Mutations in a minibinder against a bacterial YCII-related protein

The target is a bacterial YCII-related domain-containing protein.

Target sequence: MFVITLTYLRPLEGLDALMSQHVAWLKKHYESSLFIASGRQVPHKGGVILARSGSRAKLETILAQDPFVKSGCARADVVEFTPSMTAPGPQVLKEL

Starting binder sequence: SRIRRIRKRRLDRVFDAFYGGGSKAEIRRLIRDLRREIRKIRREYGDSPEAKEAVFQHAAFILALRANL

Modelled complex:
Amino acid sequence: MFVITLTYLRPLEGLDALMSQHVAWLKKHYESSLFIASGRQVPHKGGVILARSGSRAKLETILAQDPFVKSGCARADVVEFTPSMTAPGPQVLKEL
Amino acid sequence: SRIRRIRKRRLDRVFDAFYGGGSKAEIRRLIRDLRREIRKIRREYGDSPEAKEAVFQHAAFILALRANL
């Protein structure tokens, strides 16, 4: 599985212009079931995406097409991990 | 497929709630609708891989929506 952090490199006003395109990119990868969850960092300096297991190289290609990353408004960083323990509700994560 | 259309419709509504300025009342209604759809998917489509994926995604959306109430 992957944990992806998006770190904003520009003020939020610049990201607002790309927000609808970024949302469309997110939706596409939820539709494919690649993305499991995502949200805003606290403090709001970027986002976090949880993605299911797969090719790291393919994931990095997908992340390069995020309008925030492609425009230079954000940097994506990827941590790959093997899930071994979950709470009872998300126990299905071990099967992803 | 019919399950893929259910997922798409719910995905769009969840994104509208998070990015379109959805009220807490709209979020609570969406959670109720997602729970009802999980029961319907299990009843009508059983344990197919498509049905399991739709139930998983619906459950994940419920958790995210509740965290934002």

Every structure and binding outcome here is a computed prediction, and nothing has been measured.

How does the starting binder respond to L11I, A59G and L63F? Binding is predicted to improve, and this mutant becomes the incumbent, the best design so far and the base for further mutations. In helix 1, I11 rests against the target's K27, Y30 and E31, just as leucine did. Positions 59 and 63 in helix 3 make no lasting target contact before or after, so the contacts leave the gain unexplained.

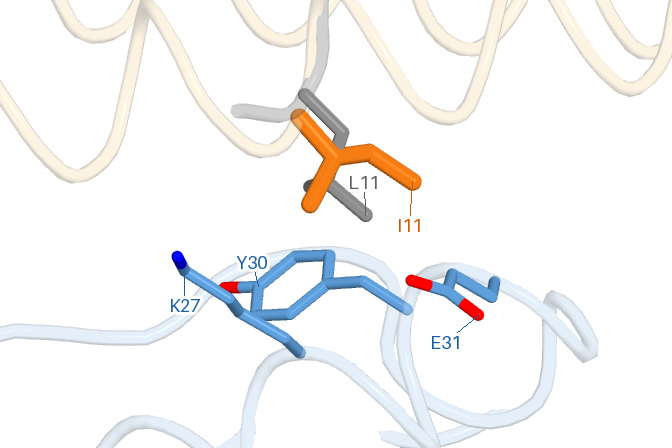
Binder mutation L11I beside target K27, Y30 and E31, with the old side chain gray, the new one orange and target residues blue. In every panel, a dashed line is a polar contact in that particular model; only those that persist from model to model count as bonds in the text.

What do R42E and A60M do to the incumbent? They are predicted to improve binding, and both are kept. In helix 2, R42 had no stable partner, whereas the oppositely charged E42 forms a salt bridge with target K94. In helix 3, A60 only grazed target I36, while the longer methionine lies against I36 and L93. Either the charge pairing or the added hydrophobic contact could be responsible.

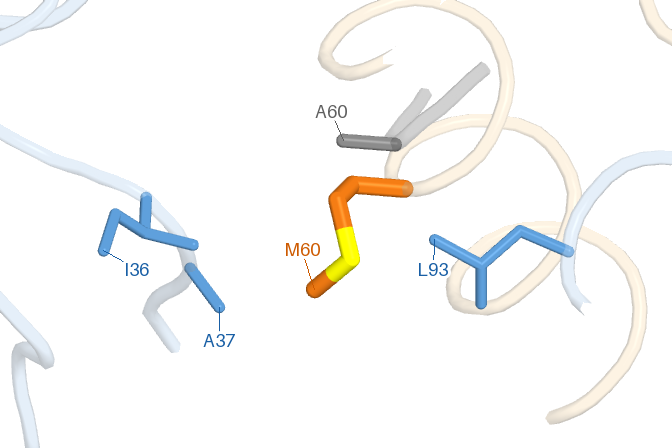
Binder mutation A60M with target I36, A37 and L93.

How does a mutant with R7W, F15N and F63Y fare? Predicted binding is severely impaired, and the incumbent stays. Its R7 hydrogen-bonds to target S33 and the backbone of Y30 and E31, its F15 covers V23, L26, K27 and Y30, and its F63 now touches L96. The mutant has no reliable modelled placement, though tryptophan plausibly cannot reproduce those hydrogen bonds, nor asparagine that nonpolar cover.

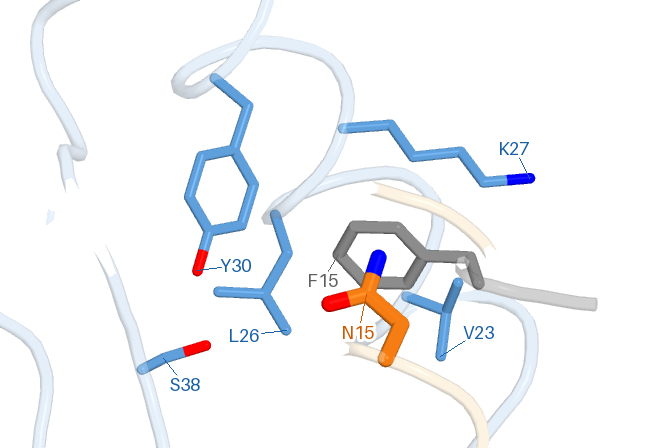
Binder mutation F15N with target V23, L26, K27, Y30 and S38.

What follows from R7N with Q57R? The pair is predicted to impair binding greatly and is dropped. The shorter N7 loses arginine's hydrogen bonds. Binder Q57 bonded to the backbone of target Y30, but R57 reaches the backbone of S33 and F35 instead, bringing its positive charge near target R52. The binder shifts, and its K8, Y19 and E53 lose contacts, so the new bonds apparently do not compensate.

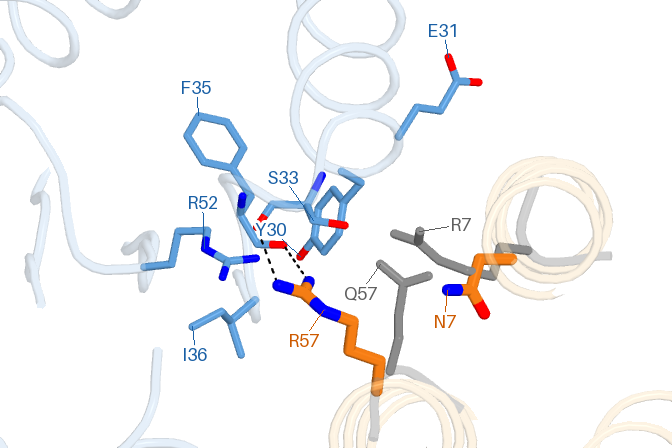
Binder mutations Q57R and R7N with target Y30, E31, S33, F35, I36 and R52.

Where do I11L, E42R and S48T leave the design? They are predicted to impair binding, so none is adopted. Binder position 11 keeps the same partners, and loop position 48 stays out of contact. The clearest change is the loss of E42's salt bridge to target K94, a likely contributor, although it is not tested alone.

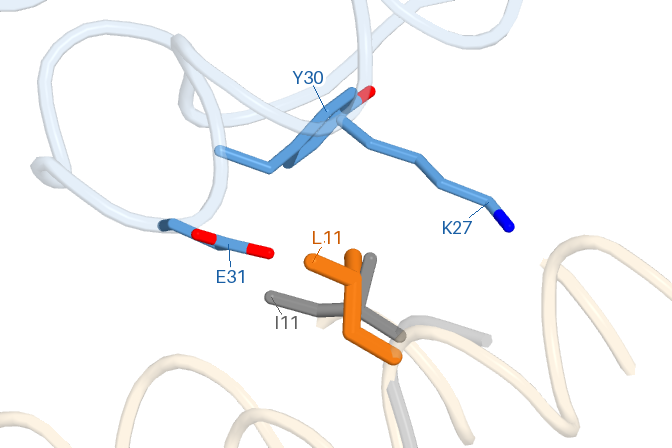
Binder mutation I11L with target K27, Y30 and E31.

What happens when E42R is combined with F56L and I62Y? A large impairment of binding is predicted, and the incumbent holds. The bridge to target K94 again disappears. In helix 3, F56 sat against target I36 and L93, while the smaller leucine only brushes R52 and L93, suggesting that this hydrophobic surface needs more bulk. Neither residue at binder position 62 engages the target.

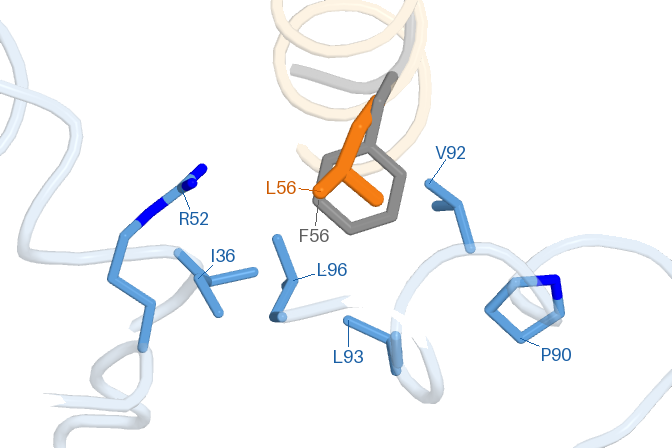
Binder mutation F56L with target I36, R52, P90, V92, L93 and L96.

What is the effect of F15T and V55D? Binding is predicted to be much impaired, and both are discarded. Threonine retains target K27 but gives up V23, L26 and Y30, probably because it is too small to span them. Binder position 55 loses a glancing contact with target K94. Binder D16 gains a salt bridge to K27, while binder E53 no longer nestles against S33.

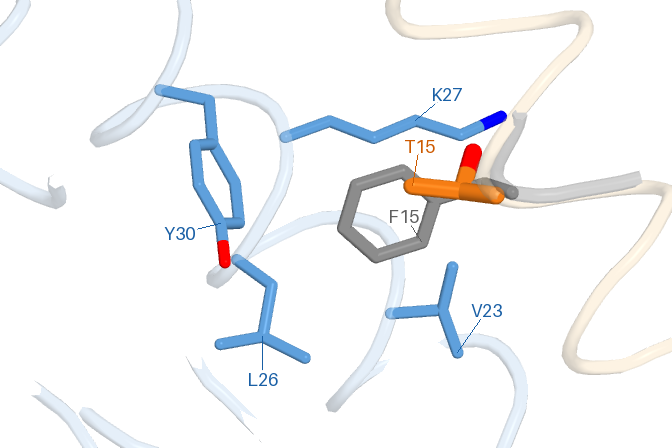
Binder mutation F15T with target V23, L26, K27 and Y30.

How do K8Y and F63W compare with the incumbent? They are predicted to impair binding badly and are set aside. Binder K8 lay against target E31 and paired with its charge, which neutral tyrosine cannot do. Tryptophan also adds bulk where F63 met target L96. No trustworthy bound arrangement emerges, so the cause remains uncertain.

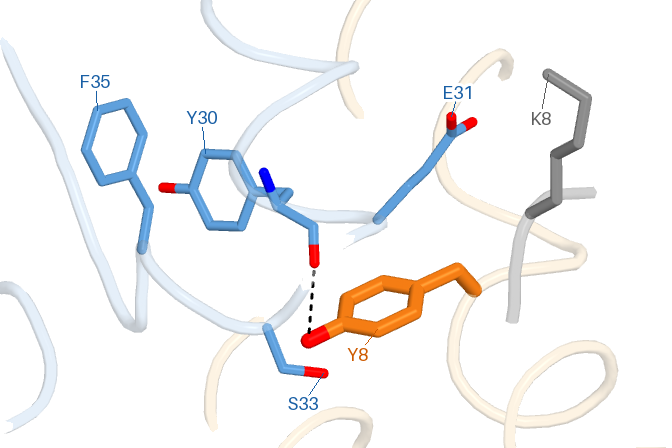
Binder mutation K8Y with target Y30, E31, S33 and F35.

What comes of F15A, M60L and F61W? The prediction is for sharply impaired binding, leaving the incumbent in place. Alanine only skims target V23 and K27, where phenylalanine covered a broad patch. L60 keeps target I36 but loses L93, and W61 lacks the contact F61 made with target Y30. Nonpolar contact shrinks at each site, and any of these losses may matter.

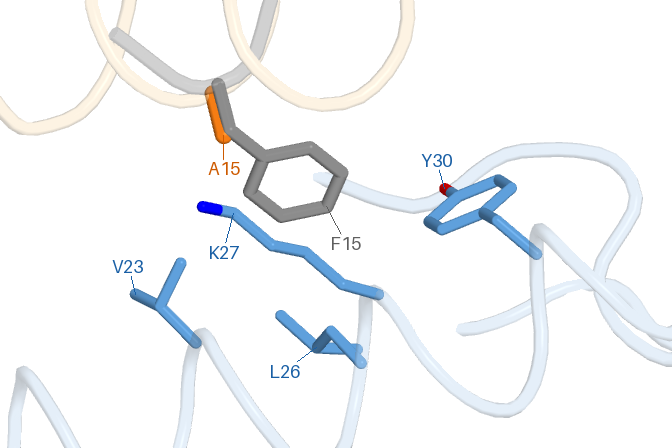
Binder mutation F15A with target V23, L26, K27 and Y30.

How does the binder respond to R7K and I38V? These mutations are predicted to impair binding heavily and are not kept. Lysine preserves the charge and the hydrogen bond to target S33, but not the bonds to the backbone of Y30 and E31. Arginine's branched tip, which can serve several acceptors at once, may therefore matter more than charge alone. In helix 2, the shorter V38 also loses isoleucine's contact with target K94.

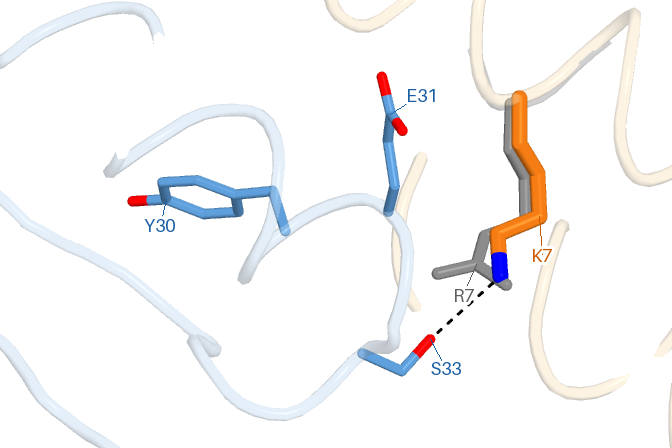
Binder mutation R7K with target Y30, E31 and S33.

What about Y19L with E53N? Predicted binding is impaired, so the incumbent remains. In helix 1, Y19 touched target M19 and V23, while leucine reaches only V23. In helix 3, N53 still hydrogen-bonds to target S33, but glutamate's salt bridge with R52 becomes a hydrogen bond. Reduced reach and lost charge are both plausible costs.

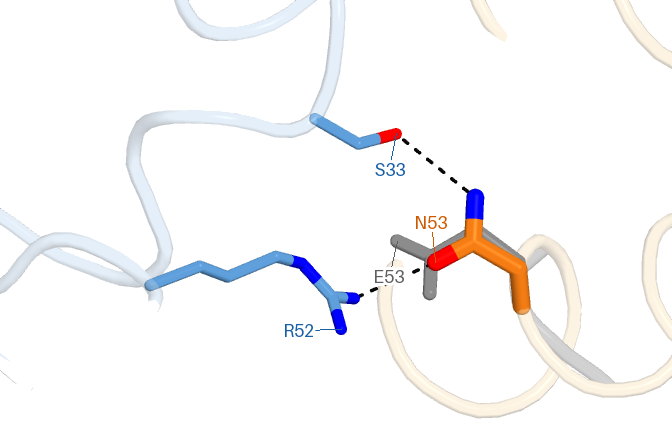
Binder mutation E53N with target S33 and R52.

What do I11V and R66Y bring? They are predicted to impair binding substantially, and neither is retained. V11 keeps target K27, Y30 and E31 as neighbors. Binder R66 lay along target L96 and hydrogen-bonded to its backbone, whereas tyrosine does neither. Binder R7 also loses its bond to Y30, and binder Y19 its contact with M19, suggesting that the effects spread across the interface.

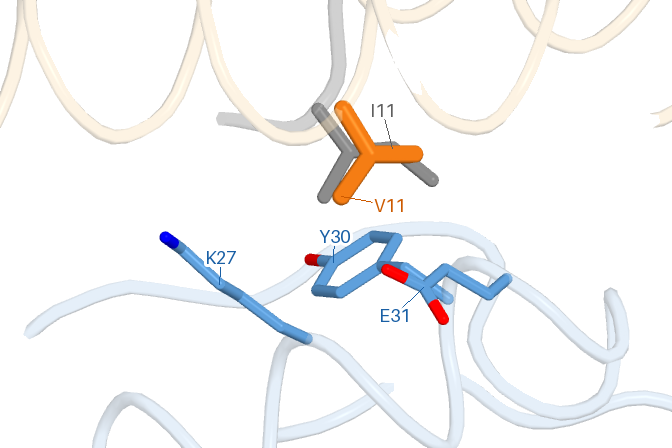
Binder mutation I11V with target K27, Y30 and E31.

How does the combination of R7E, Y19E and I62L turn out? Binding is predicted to be strongly impaired, and the mutant is dropped. Its position on the target is too uncertain to read contacts from. Glutamate cannot donate R7's hydrogen bonds and might repel target E31, while E19 puts a charge where tyrosine met the target's nonpolar M19 and V23. Binder I62 had no lasting target contact to lose.

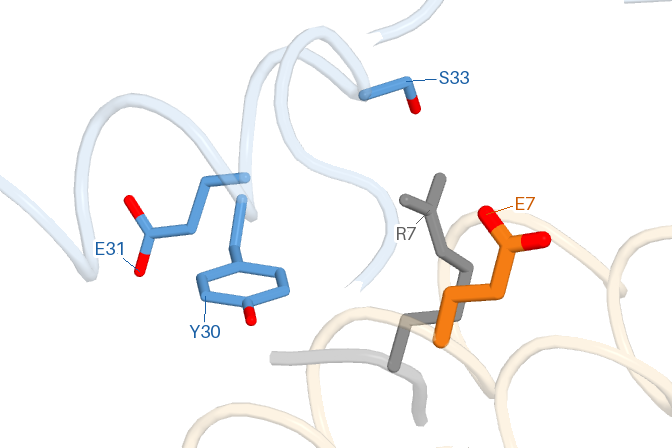
Binder mutation R7E with target Y30, E31 and S33.

What results from D12P and E42Q? The mutant is predicted to impair binding and does not replace the incumbent. Binder D12 formed a salt bridge with target K27, despite sitting near the like-charged E31. Proline makes only faint contact with K27 and may distort helix 1. Neutral Q42 loses target K94, and binder K8's bridge to E31 also goes, so weaker charge pairing is a reasonable explanation.

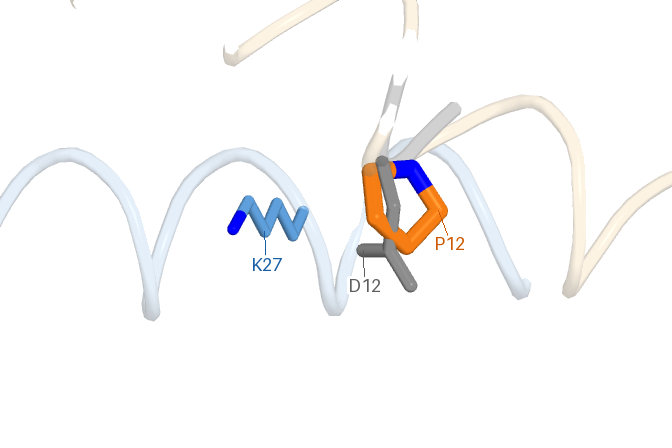
Binder mutation D12P with target K27.

What happens with I27F and H58F? Binding is predicted to improve, and this mutant becomes the incumbent. Neither binder position, in helices 2 and 3 respectively, holds a target contact before or after. The phenylalanines might help the binder's own helices fit together, but the interface contacts do not account for the result.

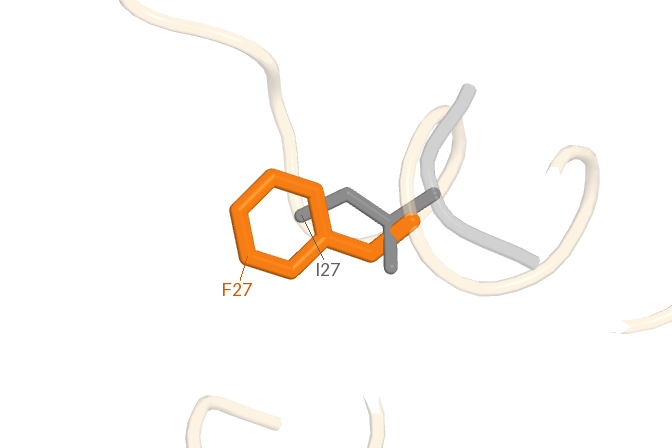
Binder mutation I27F, with no target residue near enough to be drawn.

How does the incumbent respond to Q57G and G59S? A major impairment of binding is predicted, and both are rejected. Glycine removes the side chain at position 57, along with the hydrogen bond to the backbone of target Y30, and may loosen helix 3. Serine loses the light touch G59 had come to make on target L93, and binder Y19 loses M19. As with Q57R, the missing bond to Y30 is a possible cause.

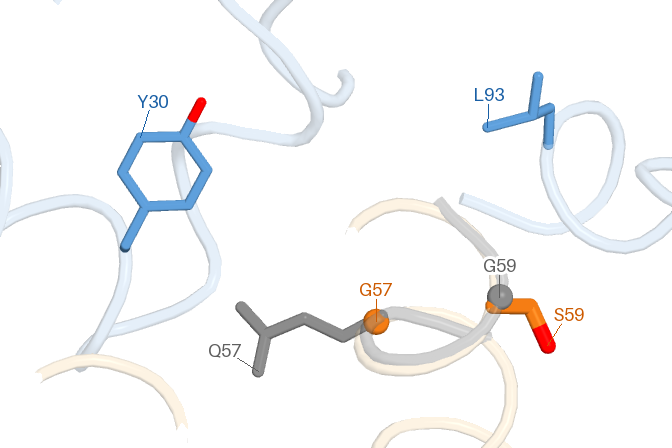
Binder mutations G59S and Q57G with target Y30 and L93.

The best design overall carries L11I, I27F, R42E, H58F, A59G, A60M and L63F. It is predicted to bind far better than the starting binder, with a confidently modelled interface.

Final binder sequence: SRIRRIRKRRIDRVFDAFYGGGSKAEFRRLIRDLRREIRKIEREYGDSPEAKEAVFQFGMFIFALRANL

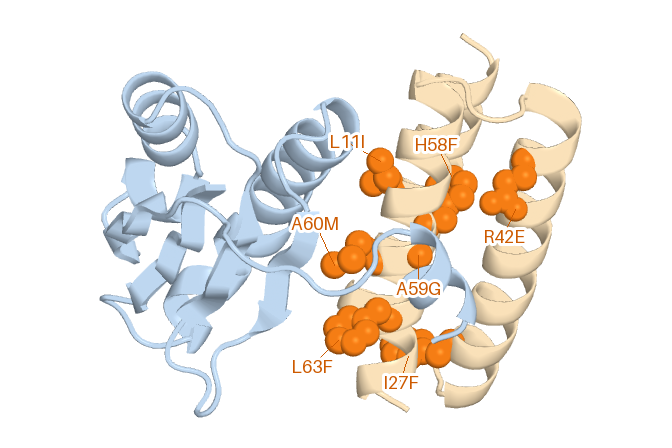
The final complex, with the target pale blue, the binder pale orange and side chains that differ from the start as orange spheres.

The predictions favor large hydrophobic side chains over two target surfaces. Binder F15, flanked by I11 and Y19 and joined by F61, covers the helix bearing M19, V23, L26, K27 and Y30. Binder F56 and M60 cover I36 and L93, with F56 also reaching P90.

Around these patches, the favored design supplies hydrogen-bond donors for the target's backbone: R7 for Y30 and E31, Q57 for Y30, and R66 for L96. Its acidic D12, E42 and E53 pair with target K27, K94 and R52 respectively, while its K8 and I38 rest against target E31 and K94.

The predictions argue against shrinking the hydrophobic side chains, replacing R7 even with lysine, removing those acidic charges, or putting a positive charge at position 57 near target R52. Because every mutant combines mutations, these preferences are inferences, best supported at binder positions 7, 15, 42 and 57, where different replacements point the same way.